The target is a bacterial protein of the MSMEG_0570 family, or possibly one domain of it, and the binder is a 64-residue minibinder.

Target sequence: MPEVRFLVRWPDASTDDCYSPSTAIKEHLDAGTPYALADFLARSRRGLGAASERVRAKYGFACSSAMDQLARIETKAAAFQGDGDAVVRVERFSP

Starting binder: SLKEKSKRLLDKQFPGLSERDRAFMLRKMDRDIEYVMLEMGPEALTDELIENMILFLYEMFIGN

Here is the predicted structure of the unmutated complex.
């Protein structure tokens, strides 16, 4: 089962149901861990990048869904970049 | 055209899709084709790659 979803809670308590085409994201993000915003972004880039590379290796093409998810994460994170105390958390992975 | 080829290949690989699932697949394929053009160039869009993309998207979003 290659697909995983991860529920992200942002500093304003809003949530996003995020998507990865590979479980590789679990090697970079832990459920329950509070991350500083910059650390969360770095881990998201590495994890979704790794997931995209697994799709490329298996299917031969650059997958848009991982990179689209990363772009959405980066867009949302921009709203909090002035907040030095911003904390982001993955609440759970599904399945 | 590429769009026409994509429809033919999808219908060949998964002829029993509901109209909802087929429309979803075509939308995702259009997005992924655009991304492949940007990242790998249009010459990468061989029939084999499109067939692999269809299998990936089906397994990811429709199957299981």
């Amino acid at each position: 089962m290659p697909e995983v979803r991860f529920l992200v809670r942002w500093p304003d308590a809003s949530t996003d149901d995020c998507y990865s085409p590979s479980t590789a994201i679990k090697e970079h993000l832990d459920a329950g861990t509070p991350y500083a915003l910059a650390d969360f972004l770095a881990r998201s880039r590495r994890g979704l990048g790794a997931a995209s590379e697994r799709v490329r290796a298996k299917y031969g093409f650059a997958c848009s869904s991982a990179m689209d998810q990363l772009a959405r994460i980066e867009t949302k994170a921009a709203a909090f970049q002035g907040d030095g105390d911003a904390v982001v958390r993955v609440e759970r992975f599904s399945p | 055209s590429l769009k026409e080829k994509s429809k033919r290949l999808l219908d060949k690989q998964f002829p029993g899709l509901s109209e909802r699932d087929r429309a979803f697949m075509l939308r995702k394929m259009d997005r992924d084709i655009e991304y492949v053009m940007l990242e790998m160039g249009p010459e990468a869009l061989t029939d084999e790659l499109i067939e692999n993309m269809i299998l990936f998207l089906y397994e990811m979003f429709i199957g299981n």

The site on the target combines a helix-and-loop stretch between V55 and D68 with the N-terminus, Y19 on a strand and P21 in a loop. All structures and binding effects here are computed predictions, not lab measurements.

## D32H

The starting binder has no reliable docked position, so D32, in its second helix, has no contacts we can assign. What does D32H do to binding?

Predicted binding is about the same. Trading the acid for histidine still leaves the binder unplaced, and we keep the starting design.

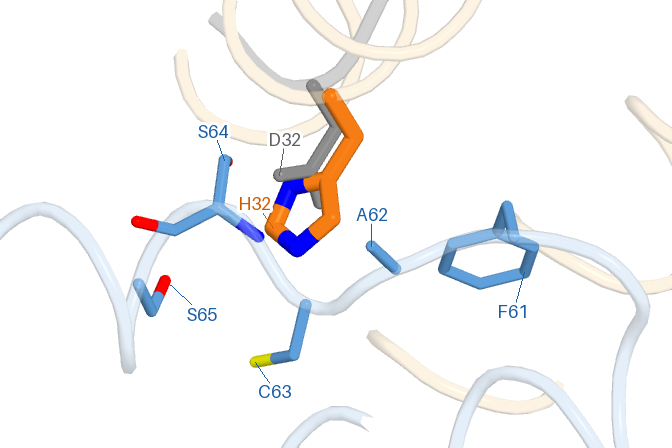
D32H near target residues F61 to S65, with the old side chain gray, the new one orange and the target blue. The close-ups each come from a single predicted structure, whose polar contacts are dashed; only those that persist from model to model count as bonds in the text.

## E39Q/L45I

Binder E39 is in helix 2 and L45 is in a loop, neither with a known partner. Does E39Q/L45I hurt binding?

No, predicted binding is essentially unchanged. These conservative swaps yield no convincing complex, and neither is kept.

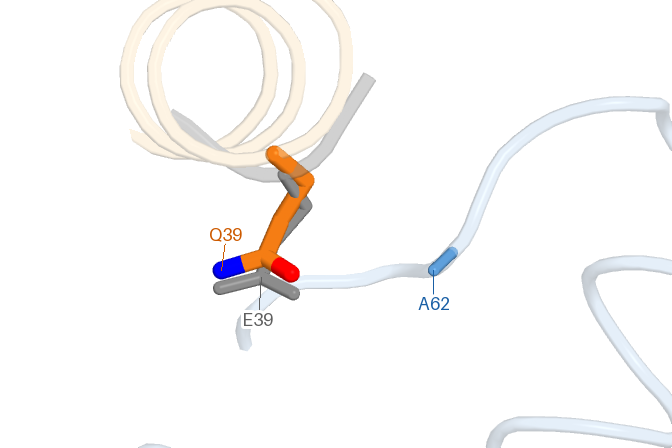
E39Q beside target A62.

## Y35L/E39Q/M60Q

Binder Y35 and E39 in helix 2, and M60 in helix 3, likewise lack assignable contacts. True or false: Y35L/E39Q/M60Q binds less tightly than the start?

False. It is predicted to bind far more tightly and becomes the best design so far. L35 rests against target A62, S64 and M67, while Q39 only grazes A62 and M67. Q60 lies against target E3, Y19 and P21, hydrogen bonding to Y19 and the backbones of M1 and P21. Leucine plausibly fits its patch, and glutamine's amide offers hydrogen bonding that methionine cannot match, but no single swap can claim the gain.

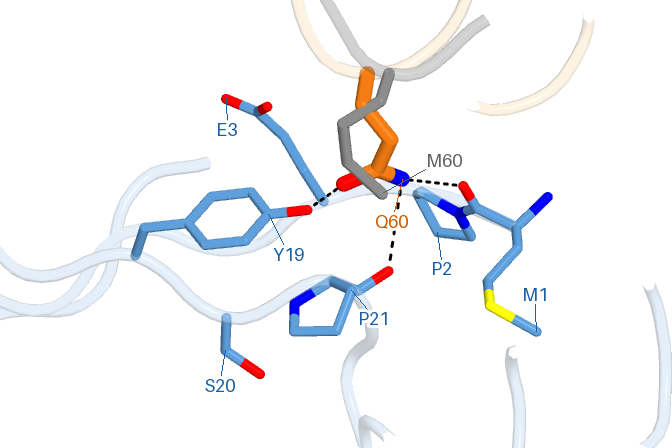
M60Q among target M1, E3, Y19 and P21.

## P42V

Binder P42 sits in a loop with no lasting target contact. Can you tell whether P42V improves affinity?

No gain is predicted: affinity holds about steady. Valine finds no consistent partner either, which may be why, and proline stays.

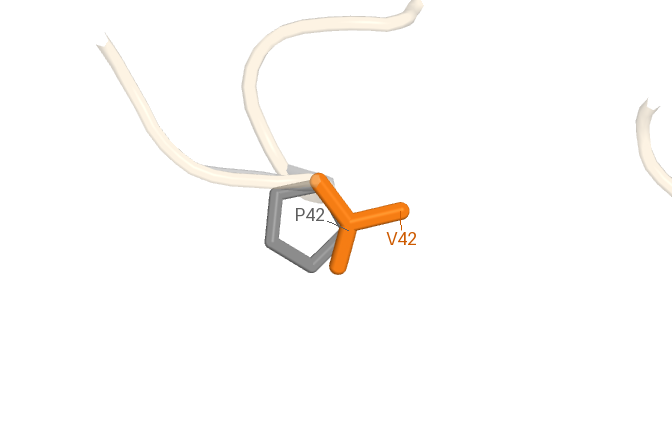
P42V, with no target residue close enough to draw.

## R31K/N52Q/Q60F

Binder R31 forms a salt bridge with target D68, N52 leans on target Y59, and Q60 bonds to target M1, Y19 and P21. If we introduce R31K/N52Q/Q60F, is binding predicted to drop?

Yes, steeply. The mutant no longer docks reliably. Phenylalanine cannot replace glutamine's side-chain hydrogen bonds, a likely cost, though the two milder swaps also alter reach and may contribute.

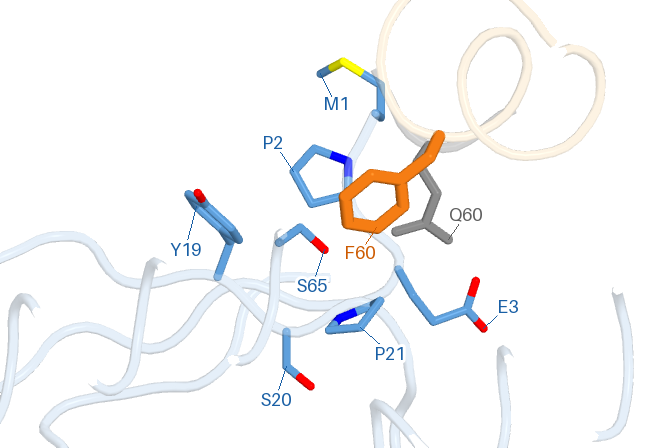
Q60F with target M1, E3, Y19, P21 and S65.

## D30A/F61M

Binder D30, in helix 2, has no regular partner, while the binder's own F61, in helix 3, touches target Y19. How does D30A/F61M affect binding strength?

Predicted strength increases, making this the best design so far. Neither new residue keeps a steady hold on the target. Elsewhere, binder N52 and E59 gain hydrogen bonds to the backbones of target Y59 and M1, respectively, while Q60 loses its packing against P21. Helix 3 may be settling differently, through either swap or both.

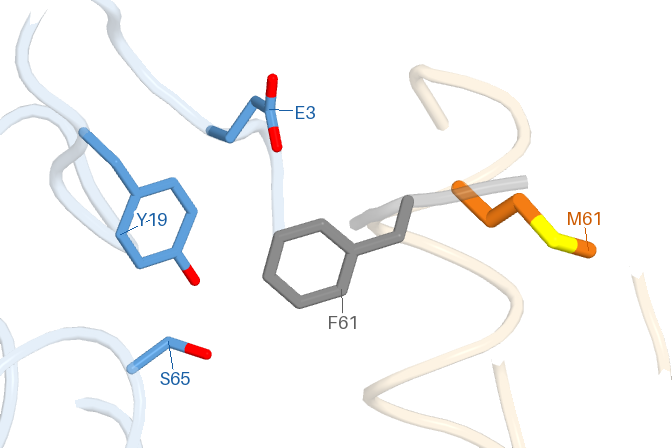
The binder's F61M near target E3, Y19 and S65.

## L35H/Q60Y/N64L

Binder L35 covers target A62, S64 and M67, Q60 holds its hydrogen bonds, and the terminal N64 brushes target M1 and P2. Does L35H/Q60Y/N64L hurt binding?

Yes, predicted binding suffers badly. H35 retains only target S64, Y60 merely lies against Y19, and L64 skims R5. Lost nonpolar packing at 35 and lost hydrogen bonds at 60 are both plausible causes.

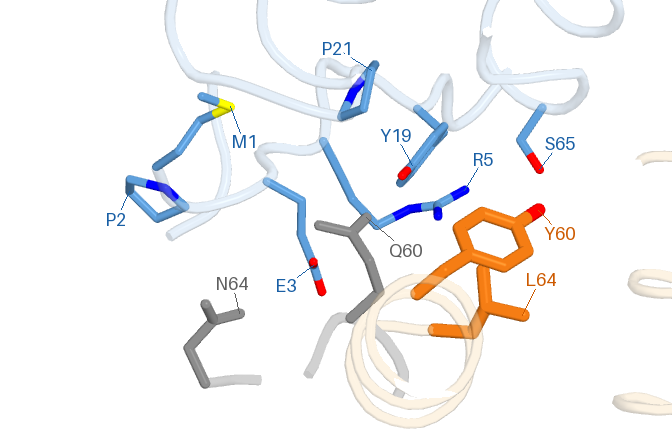
Q60Y and N64L with target M1, P2, R5, Y19 and P21.

## R31S/N52G/N64L

Binder R31 pairs with target D68, N52 touches target Y59 and bonds to its backbone, and N64 grazes the target's N-terminus. Is it true that R31S/N52G/N64L binds less tightly than the best design so far?

It is, by a wide predicted margin. No dependable complex emerges. Serine cannot form the salt bridge, and glycine removes a side chain and may loosen helix 3.

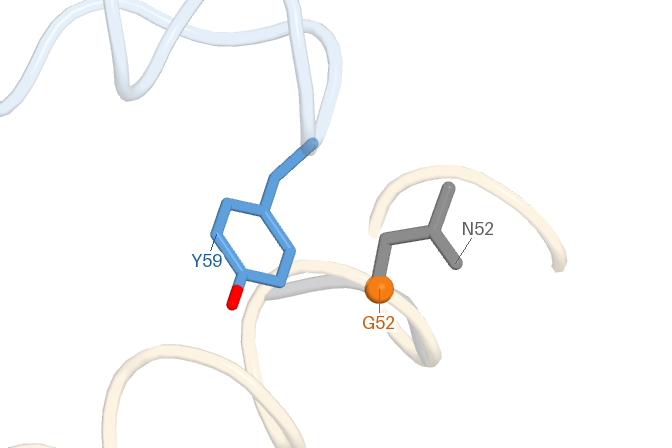
N52G by target Y59, with the mutant overlaid on the earlier design's pose.

## L49N/N52W/F56Y

Along binder helix 3, L49 meets target G60 and F61, N52 meets Y59, and F56 nestles among P21, V55, Y59, F61 and C63. Would L49N/N52W/F56Y improve affinity?

No, modelled affinity falls sharply. The binder's placement becomes uncertain. Polar groups at 49 and 56 probably suit this greasy surface poorly, and tryptophan may be too bulky at 52.

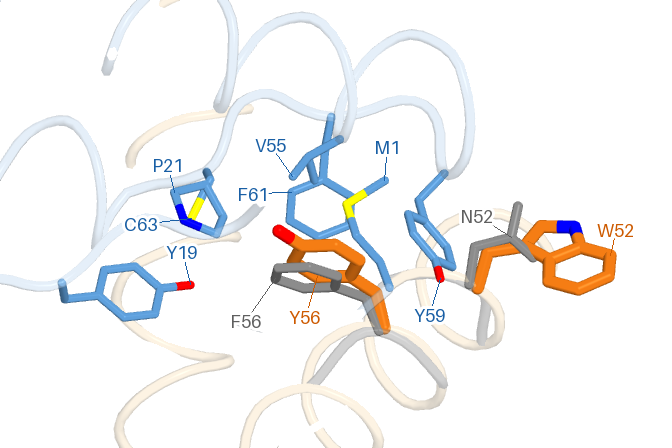
N52W and F56Y, overlaid on the earlier pose, with target P21, V55, Y59, F61 and C63.

## M40L/F56N

Binder M40, in helix 2, just reaches target G60, and F56 occupies the hydrophobic patch around target Y59 and F61. Suppose we make M40L/F56N: is binding expected to drop?

Yes, a large drop is predicted. Docking becomes unreliable. A small, polar asparagine at 56 is the likelier cause, although M40L is not tested alone.

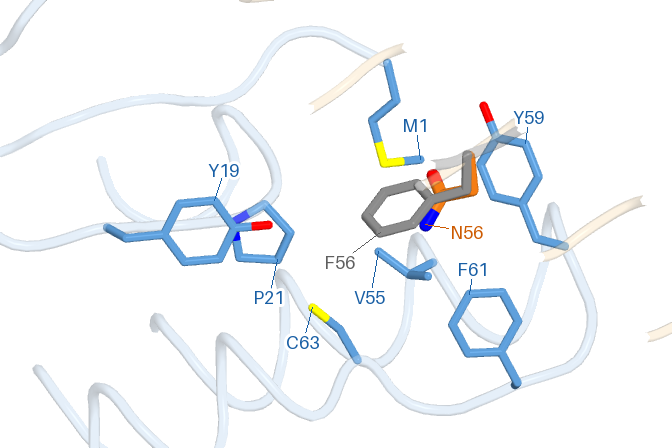
F56N on the earlier pose, facing target P21, V55, Y59, F61 and C63.

## K28Q/F56W/Q60V

Binder K28, in helix 2, hydrogen bonds to target S65, F56 sits in its patch, and Q60 links target M1, Y19 and P21. What is the impact of K28Q/F56W/Q60V?

Computed binding strength decreases greatly. The mutant finds no settled position. Tryptophan is aromatic but may not fit, valine cannot make glutamine's bonds, and K28Q removes a charge, so the blame may be shared.

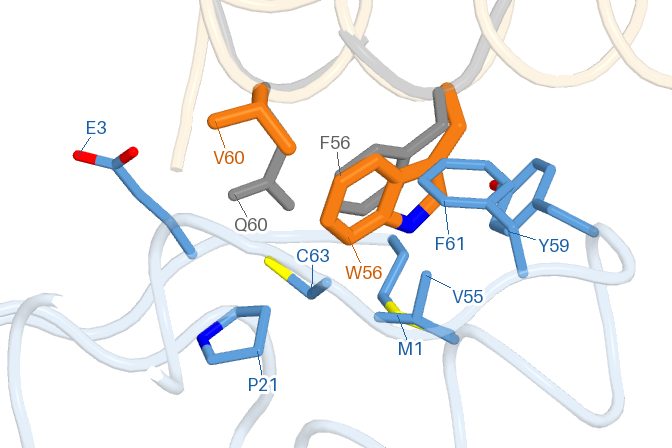
F56W and Q60V on the earlier pose, with target M1, E3, P21, Y59 and F61.

## F56M

Binder F56 contacts target P21, V55, Y59, F61 and C63. Does F56M alone harm binding?

Yes, severely, according to the prediction. The binder loses its well-defined placement. Since methionine is also hydrophobic, greasiness seems insufficient, and the patch probably prefers phenylalanine's flat, rigid ring.

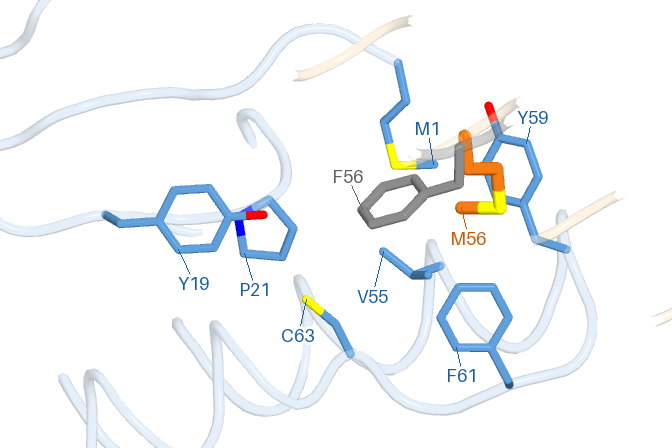
F56M on the earlier pose, among target P21, V55, Y59, F61 and C63.

## L49V/N52F

Binder L49 lies against target G60 and F61, and N52 bonds to the backbone of target Y59. True or false: L49V/N52F binds less tightly than the best design so far?

True, it is predicted to bind much less tightly. There is no trustworthy complex to inspect. Valine's shorter reach and phenylalanine's inability to replace the amide hydrogen bond could each matter.

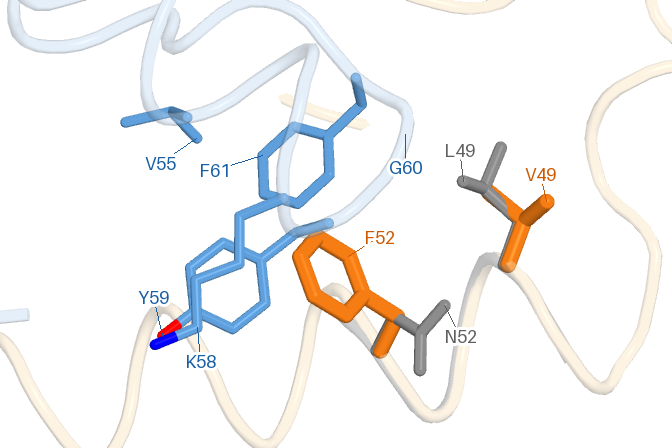
L49V and N52F on the earlier pose, near target V55, K58, Y59, G60 and F61.

## V36A

Binder V36, in helix 2, makes only glancing contact with target F61. Does V36A improve affinity?

Yes, predicted affinity improves greatly, and this becomes the best design so far. A36 has no persistent target contact, so contacts do not explain the gain. Alanine favors helices more than valine does, and its small size may let neighbors sit closer to the target.

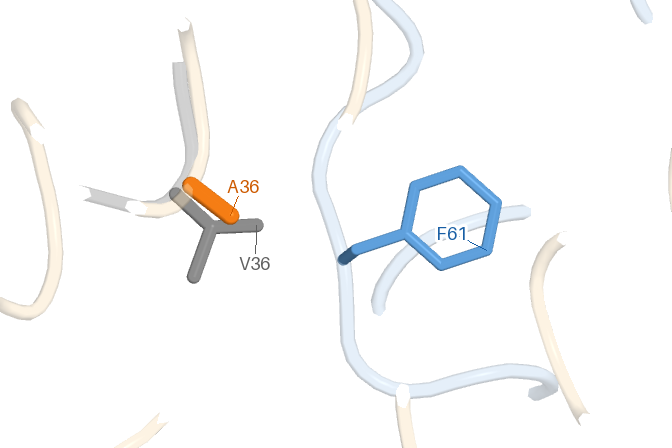
V36A next to target F61.

## D32L/L55A

Binder D32 touches target F61 and hydrogen bonds to the side chain and backbone of S64, while L55, in helix 3, rests on target Y59. With D32L/L55A, should we expect binding to drop?

Yes, it is predicted to fall a long way. The docking is again uncertain. Leucine cannot accept aspartate's hydrogen bonds, and alanine probably covers less of Y59.

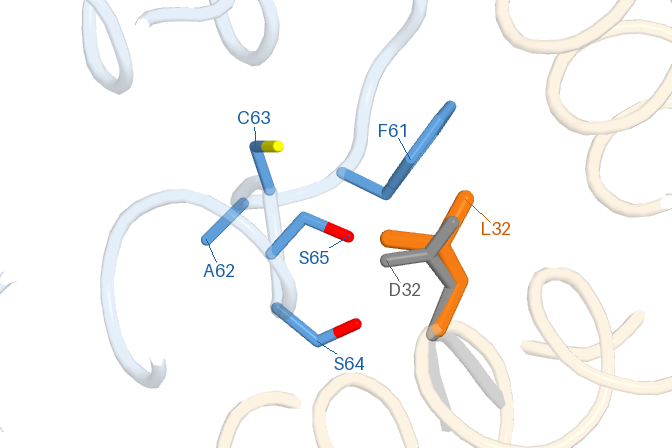
D32L on the earlier pose, alongside target F61 to S65.

## L35Y/F56H/Q60M

Binder L35 meets target A62, S64 and M67, F56 fills the hydrophobic patch, and Q60 bonds to target M1, Y19 and P21. What happens to binding with L35Y/F56H/Q60M?

Predicted strength decreases dramatically. No clear binding arrangement survives. The mutant restores the starting residues at 35 and 60 and puts a more polar ring at 56, any of which could be costly.

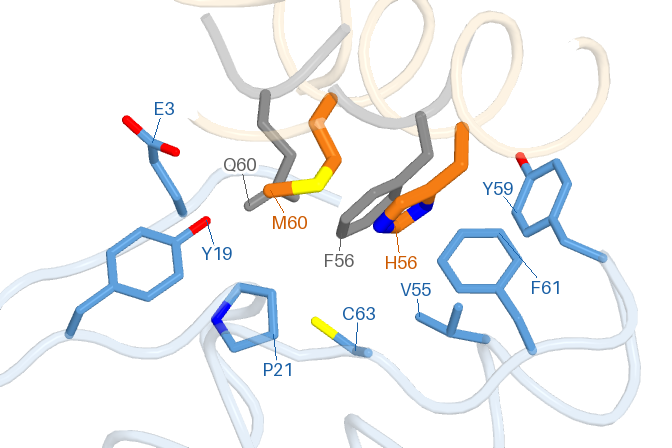
F56H and Q60M with target E3, Y19, P21, Y59 and F61.

## M53V

Binder M53, in helix 3, presses against target F61. Does M53V hurt binding?

Yes, modelled binding is far weaker. V53 still touches F61, but binder D32 loses its contact with that ring and its bonds to target S64, bonding to S65 instead. Binder L35 picks up target S65 and D68. The short, branched valine may shift how helix 2 meets the target.

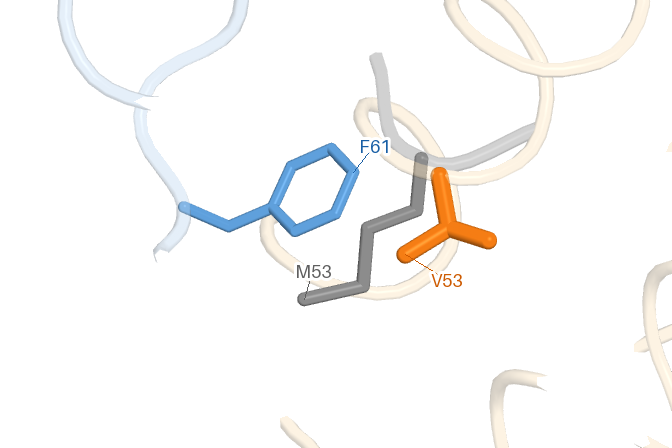
M53V against target F61.

## The resulting design

The best design overall carries D30A/Y35L/V36A/E39Q/M60Q/F61M. It has a confidently modelled interface and is predicted to bind far better than the start.

Final binder: SLKEKSKRLLDKQFPGLSERDRAFMLRKMARDIELAMLQMGPEALTDELIENMILFLYEQMIGN

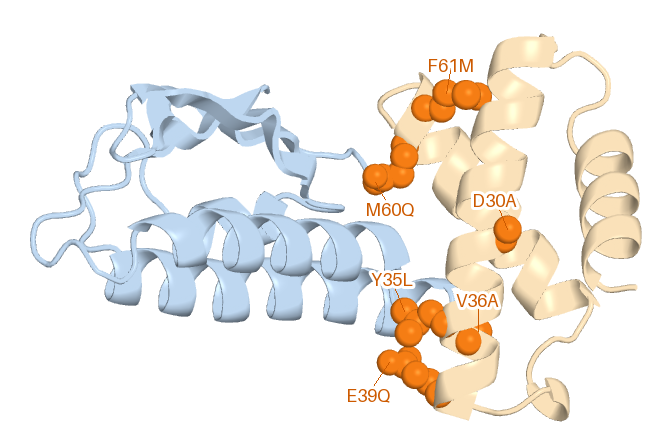
The whole final complex, with the target pale blue, the binder pale orange and side chains that differ from the start as orange spheres.

## What this target wants

The predictions favor a hydrophobic center on binder helix 3: phenylalanine at 56 among target P21, V55, Y59, F61 and C63, and methionine at 53 against F61. Single swaps support both choices, as well as a small alanine at 36. Leucines at 35, 49 and 55 extend the packing, though their evidence comes from combined swaps.

Around that center, the favored design has polar partners: R31 for target D68, D32 for target S64, N52 for the backbone of target Y59, and Q60 for target Y19 and the M1 and P21 backbones. Binder E59 bonds to target M1 and Y59, and N64 makes a backbone bond to M1. None of these is tested alone in a docked design.

The predictions argue against replacing F56, shortening M53 to valine, or trading the hydrogen-bonding side chains at 32, 52 and 60 for greasy ones.